# Designing a minibinder against a Leifsonia antitoxin protein

The target was the antitoxin Xre/MbcA/ParS-like toxin-binding domain-containing protein from Leifsonia, or possibly one domain of it.

Target sequence: MAPRGKDKEVIWLAQCLLDGIGASLLSRLAGTESPLGAYVWPEWGDPGPDAAEAARVRVAYDVWKMLAPRRGDDWVVEWLMTPNPVVGRRPADAIAADDFAGVLQAAQFVRDGDALDDPDEDEEYEEEL

Starting binder, 63 residues: SELYRKMAELSKKYNIDPKKYPLARVIEIIREQIGPDLTDDEILEEADKLLKYMSKKLKAAAQ

Folding the sequences together gives this model.
């Protein structure tokens, strides 16, 4: 069922992320104080995410959508937890600290490289000539 | 059971209404997301963290 209003939209995004990356990582990047904090949002709706938690979930969702279709969920989990030179720390920790720009840029670099590998394989052959 | 009694004590500690947030469901979430074979003490440790977070958020929302 499609969410209504901004709180319900973020809860729906969180449910998608729970299915993809799990409760512990989602709760960490959202900055909850329990490793299950983000799980209760879709369960009861009240309490729901606050504005800071919502912003972190939206960024995490954007990253997940950029990368998971080609790379898979397990790769994205590991990427979020691996220190990244573009980000300057683990992307998950940067998200939890509200430091989004580098995370989005780093994810975009991966996505742009993936797009070049997928749709243009025959063109790579021609460039070699 | 002893687990349920201790869970009820945690709900009282954090002022969580068990009619809105059933204790059986909290335990079920912990087993599903952390592990199905947790001891009672491990369940209570995770429940303490979760109910504390929920209490903090519910108090903030009431203001």
């Amino acid at each position: 069922m499609a969410p209504r209003g901004k709180d319900k939209e973020v809860i729906w995004l969180a449910q998608c992320l729970l299915d993809g990356i799990g409760a512990s990582l989602l709760s960490r990047l959202a900055g909850t104080e329990s490793p299950l904090g983000a799980y209760v949002w879709p369960e009861w709706g009240d309490p729901g995410p606050d504005a800071a938690e919502a912003a972190r979930v939206r960024v995490a969702y954007d990253v997940w959508k950029m990368l998971a279709p080609r790379r898979g969920d397990d790769w994205v989990v590991e990427w979020l937890m691996t220190p990244n030179p573009v980000v300057g720390r683990r992307p998950a920790d940067a998200i939890a600290a509200d430091d989004f720009a580098g995370v989005l840029q780093a994810a975009q670099f991966v996505r742009d490289g993936d797009a070049l590998d997928d749709p243009d394989e025959d063109e790579e052959y021609e460039e070699e000539l | 059971s002893e687990l349920y009694r201790k869970m009820a004590e945690l709900s009282k500690k954090y002022n969580i209404d068990p009619k809105k947030y059933p204790l059986a469901r909290v335990i079920e979430i912990i087993r599903e997301q952390i592990g199905p074979d947790l001891t009672d003490d491990e369940i209570l440790e995770e429940a303490d963290k979760l109910l504390k977070y929920m209490s903090k958020k519910l108090k903030a929302a009431a203001q």

The site on the target had a hydrophobic middle formed by L36, Y39, V40 and W44, bordered by the acidic residues E33, E43, D46, D50 and E53. The binder faced it with helix 2, helix 3 and the loop before helix 2. From here on, target residues are identified as such, and all others belong to the binder.

Structures and outcomes alike were computed, so every verdict on binding describes a predicted interface that no experiment has checked. Each step was made on the best design so far, called the baseline, and compared with it.

## The two contact helices

Step 1 combined R25F+E46R+Y53D. In helix 2, R25 had formed a salt bridge with target E43 and rested against target W44. In helix 3, E46 had grazed target P35, while Y53 had lain against target T32 and G37 and hydrogen-bonded to target W41 and E53. The variant was a far poorer predicted binder and was dropped. It could not be placed reliably on the target. Losing a salt bridge and putting an aspartate near target E53 were plausible causes, but the step did not separate the changes.

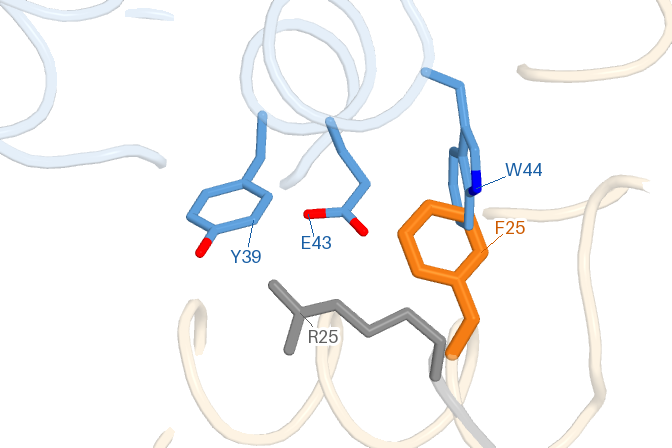
R25F near target Y39, E43 and W44, with the variant laid onto the earlier design's pose, the old side chain in gray, the new one in orange and target residues in blue. These views use one predicted model apiece and draw its polar contacts as dashes; the discussion ignores those that don't recur across predictions.

Step 2 made I34L+L58K+K59E. I34 in helix 2 had touched target L36. In helix 3, L58 had leaned on target D46 and P47, and K59 had made no lasting contact. The modelled interface improved, and all three changes entered the baseline. L34 reached target P35 as well as L36, neither K58 nor E59 engaged the target consistently, and K57 gained a hydrogen bond to the backbone of target G48. Broader packing at position 34 may have helped, although the credit belonged to the combination.

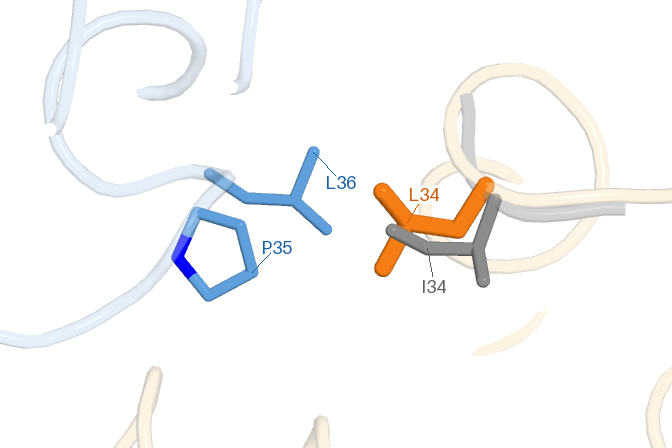
I34L beside target P35 and L36.

## Around the target's W44 and its acidic loop

In step 3, K57N replaced a helix 3 lysine that had touched target P47, hydrogen-bonded to the backbone of target G48 and formed a salt bridge with target E53. The variant underperformed in silico and was set aside. N57 kept only the contact with target P47. Being neutral, asparagine could not form the salt bridge, and it was probably too short to reach the backbone partner.

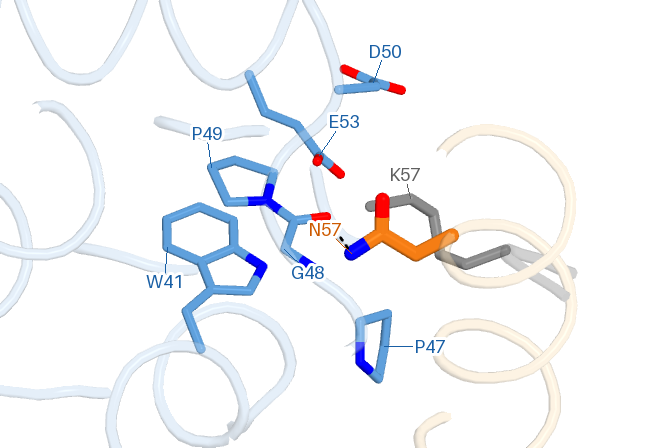
K57N with target W41, P47, G48, P49, D50 and E53.

Step 4, Y21I, lay in the loop before helix 2, where tyrosine had rested on target W44 and hydrogen-bonded to the backbone of target D46. This gave a poorer predicted binder, so Y21 stayed. I21 still touched target W44, but the hydrogen bond disappeared, as did the salt bridge between neighbouring K20 and target D46. The tyrosine's reach and hydroxyl group may have helped hold this loop against the target.

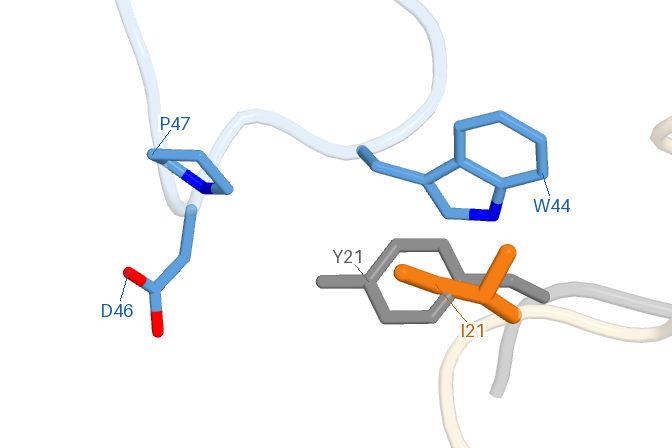
Y21I next to target W44, D46 and P47.

Step 5 was I29L, at a helix 2 position nestled among target L36, Y39, E43 and W44. The modelled interface deteriorated, and the baseline was retained. The variant had no dependable placement from which to read new contacts. Leucine matches isoleucine in size and is similarly hydrophobic but branches farther from the backbone, so the result suggested that shape mattered here.

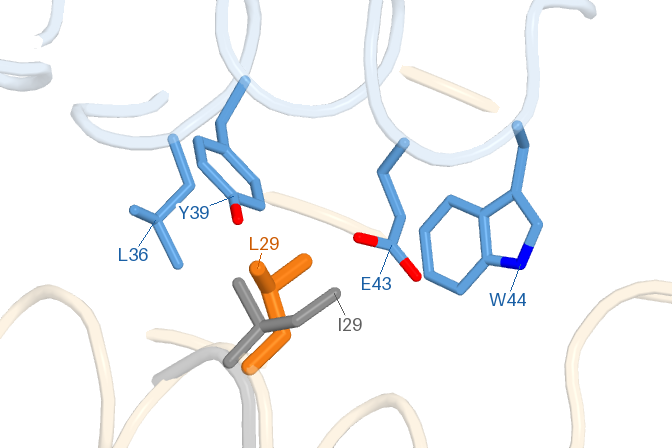
I29L among target L36, Y39, E43 and W44.

Step 6 introduced M54K in helix 3, where methionine had lain against target W44 and P47. The variant outperformed the baseline in silico and replaced it. K54 hydrogen-bonded to the backbone of those same target residues. Elsewhere, R25 took over from I29 in packing against target E43, and A61 met target P47. Lysine probably suited the position because its long, flexible chain could deliver a charged hydrogen-bond donor to the carbonyl oxygens of the target loop.

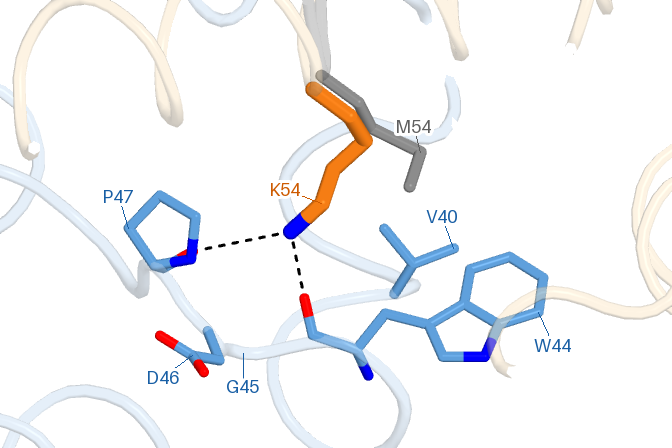
M54K with target V40, W44, G45, D46 and P47.

## The rim of the interface

In step 7, K56F exchanged a helix 3 lysine that had formed a salt bridge with target E33. The result was a poorer predicted binder and was not kept. F56 found no consistent partner on the target. The likely cost was the ion pair, since the aromatic ring gained no packing to make up for it.

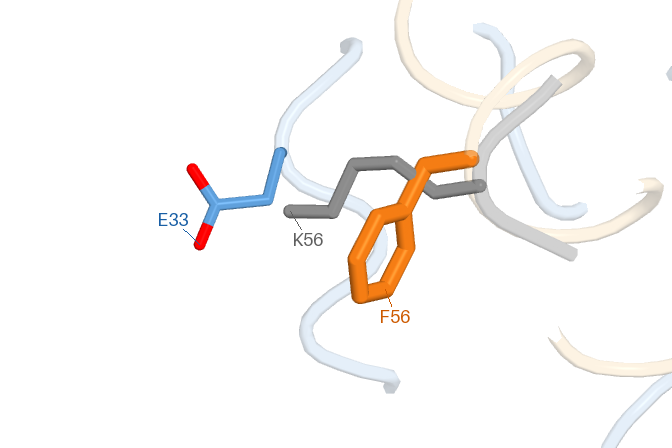
K56F opposite target E33.

Step 8 made E46M, at the helix 3 glutamate that had only brushed target P35. The modelled interface deteriorated sharply, and E46 stayed. No reliable arrangement of the complex emerged, and so slight an original contact did not explain so large an effect. The result did raise the possibility that losing E46 had also contributed in step 1.

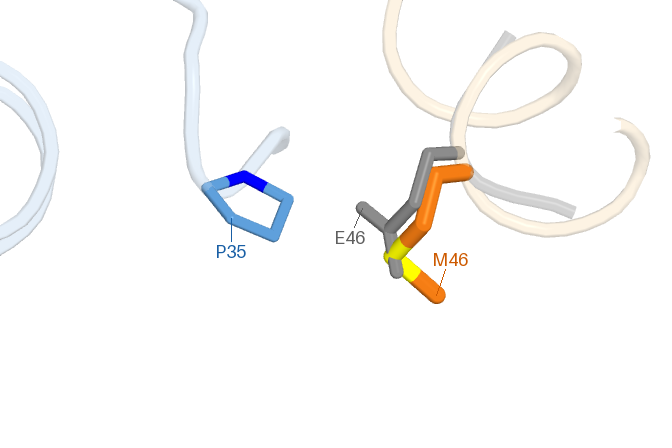
E46M close to target P35.

Step 9, Q33G, removed a helix 2 side chain that had rested against target L36 and Y39. This design was a better predicted binder and became the baseline. G33 only skimmed target L36, but neighbouring E32 gained a hydrogen bond to target Y39. Some packing was lost: R25 with target W44, I29 with target L36, and L50 with target S34. Glycine usually destabilizes a helix, but here the vacated space may have let E32 approach the target's tyrosine.

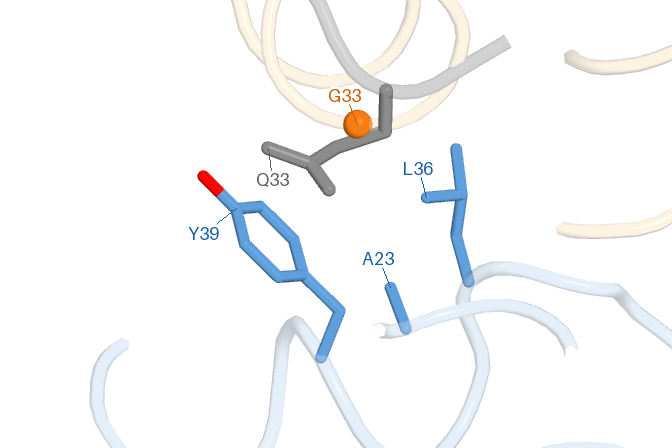
Q33G with target A23, L36 and Y39.

In step 10, K58L returned a helix 3 position to its starting residue, replacing a lysine that by then lightly touched target P47. The modelled interface improved, and L58 was carried forward. The leucine made only glancing contact with target D46 and P47, too little to explain the gain clearly, although a nonpolar side chain may have been a better neighbour for proline. In hindsight, step 2 may have improved the design despite L58K, a reminder that a favorable combination need not consist of favorable changes alone.

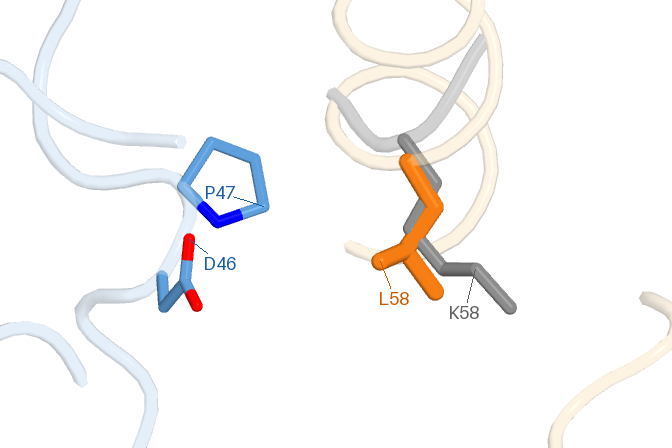
K58L alongside target D46 and P47.

## The hydrophobic middle

Step 11 made I29E in helix 2, where isoleucine had most recently touched target Y39, V40 and W44. The variant underperformed by a wide margin in silico and was discarded. E29 still touched target V40 and W44, but its carboxylate sat close to that of target E43. Repulsion between like charges, together with the cost of placing a charge among hydrophobic groups, probably explained why glutamate fared worse than leucine had.

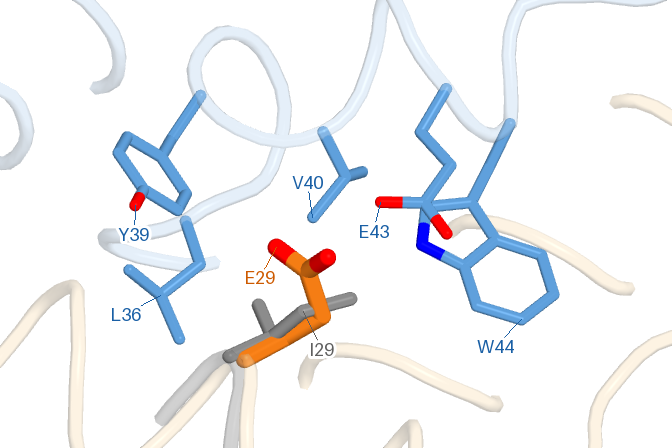
I29E among target L36, Y39, V40, E43 and W44.

Step 12 combined G33A+L50Q+L58M. G33 had grazed target A23 and L36, and L58 had grazed target D46 and P47, whereas L50 in helix 3 had sat against target L36, V40 and W44. The design was a much poorer predicted binder, and none of its changes was kept. Its position on the target was uncertain. A polar amide at position 50, facing a hydrophobic surface, was the most plausible cause, but the other changes could not be excluded.

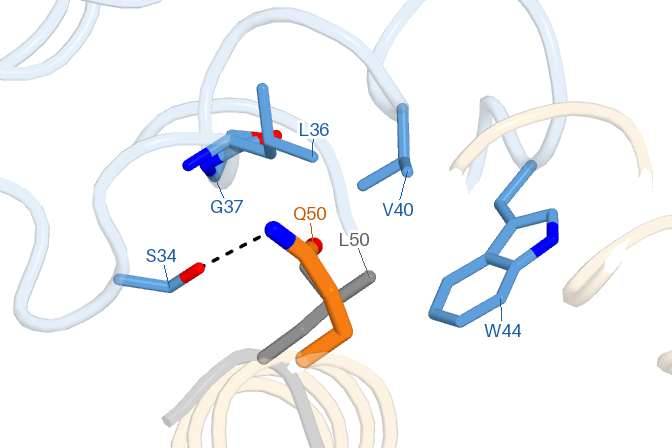
L50Q with target S34, L36, G37, V40 and W44.

Step 13 made R25K+E32R+L50R. R25 had paired with target E43, E32 had touched and hydrogen-bonded to target Y39, and L50 had covered target L36, V40 and W44. The modelled interface deteriorated severely, leaving the baseline in place. Again there was no trustworthy model of the complex. Like step 12, this was consistent with a need for a nonpolar residue at position 50. Neither step isolated that position, however, and disturbing the polar contacts of helix 2 may also have mattered.

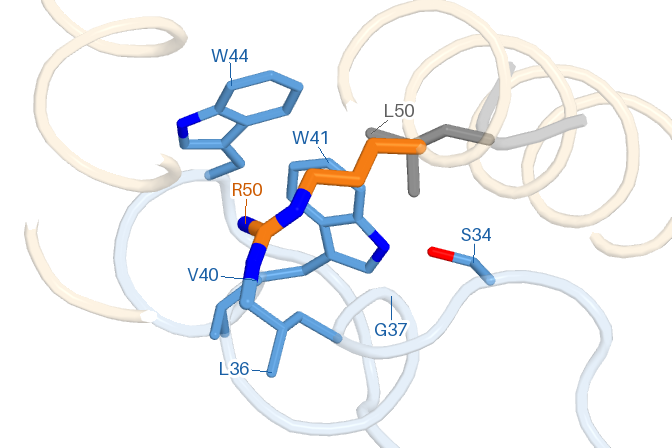
L50R with target S34, L36, G37, V40, W41 and W44.

## The polar contacts of helix 3

In step 14, Y53M replaced the tyrosine that had lain against target T32, G37 and E53 and hydrogen-bonded to target W41 and E53. In silico, the variant greatly underperformed the baseline, which kept Y53. M53 touched only target G37, and K57 lost its salt bridge with target D50. The position appeared to need a broad ring tipped with a hydroxyl, which neither methionine nor the aspartate of step 1 supplied.

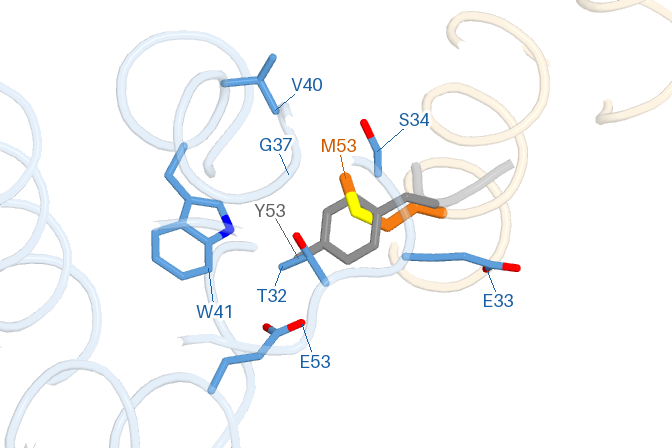
Y53M with target T32, E33, S34, G37, V40, W41 and E53.

Step 15 was K54R, at the lysine that had rested on target W44 and hydrogen-bonded to its backbone. The modelled interface was essentially unchanged in quality, so K54 remained. R54 preserved those contacts and also hydrogen-bonded to the backbone of target D46 and P47. Either long, basic side chain seemed adequate, and additional hydrogen bonds did not automatically make a better predicted binder.

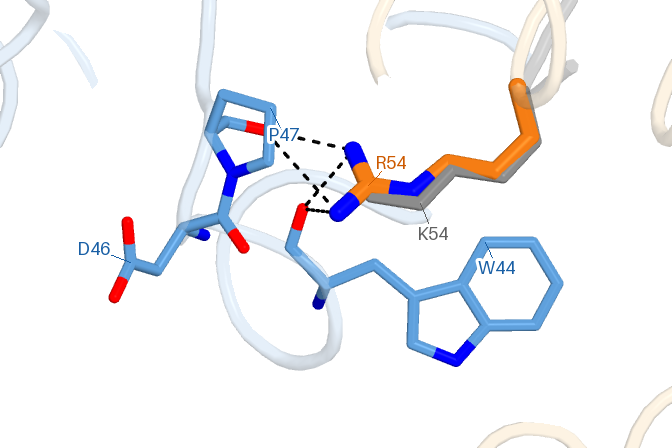
K54R beside target W44, D46 and P47.

Step 16 made K57Y, where lysine had hydrogen-bonded to the backbone of target G48 and formed salt bridges with target D50 and E53. A far poorer predicted binder resulted, and the change was rejected. Y57 merely rested on target P47. As with asparagine in step 3, the likely problem was the loss of a positive charge beside acidic residues, and the ring's bulk may have added to the penalty.

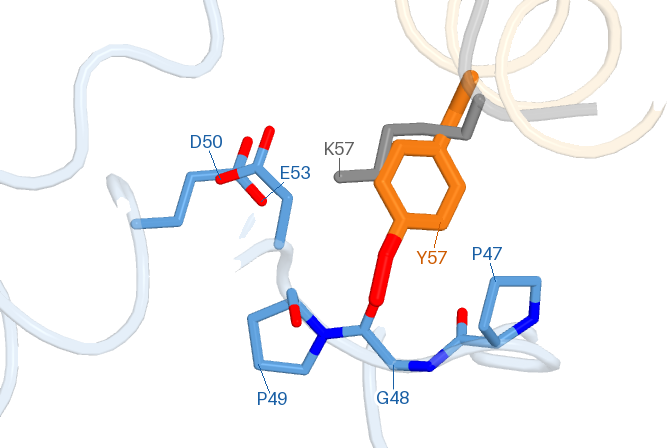
K57Y with target P47, G48, P49, D50 and E53.

## The interface as a whole

The best design was the baseline established in step 10, a far better predicted binder than the start, with a confidently modelled interface. It carried Q33G+I34L+M54K+K59E. Of these, Q33G and M54K had each been tested alone, whereas I34L and K59E had arrived in a combination.

Final sequence: SELYRKMAELSKKYNIDPKKYPLARVIEIIREGLGPDLTDDEILEEADKLLKYKSKKLEAAAQ

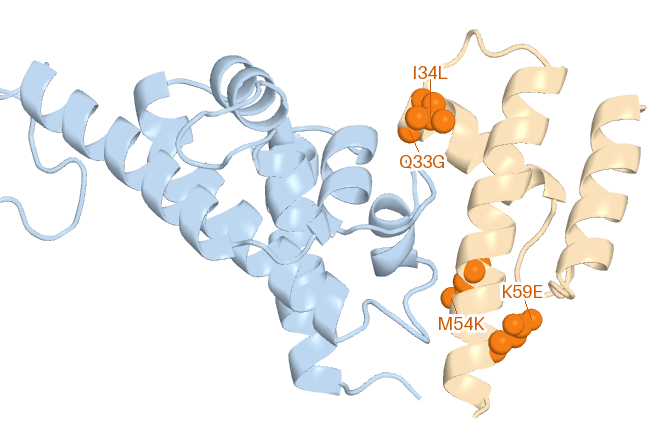
The whole final complex, with the target in pale blue, the binder in pale orange and the side chains that differ from the start as orange spheres.

The predictions favored hydrophobic cover for the target's L36, Y39, V40 and W44, supplied by I29 and L50 together with V26, I30 and L34. Isoleucine was preferred even to leucine at position 29, while the case for L50 rested on combined changes. Tyrosines were favored at position 21, against target W44, and especially at position 53, where the hydroxyl met target W41 and E53.

Around that middle, the predictions favored long, basic side chains: K56 for target E33, K57 for target D50 and E53, and lysine or arginine at position 54 for the backbone of the target loop. R25 paired with target E43, although it was never changed alone. Glycine was preferred to glutamine at position 33, with E32 reaching target Y39, and leucine to lysine at position 58.

The predictions argued against an acid at position 29, neutral residues at 56 or 57, the loss of either interface tyrosine and, more tentatively, polar or charged residues at 50. They also favored keeping E46, despite its minimal contact with the target.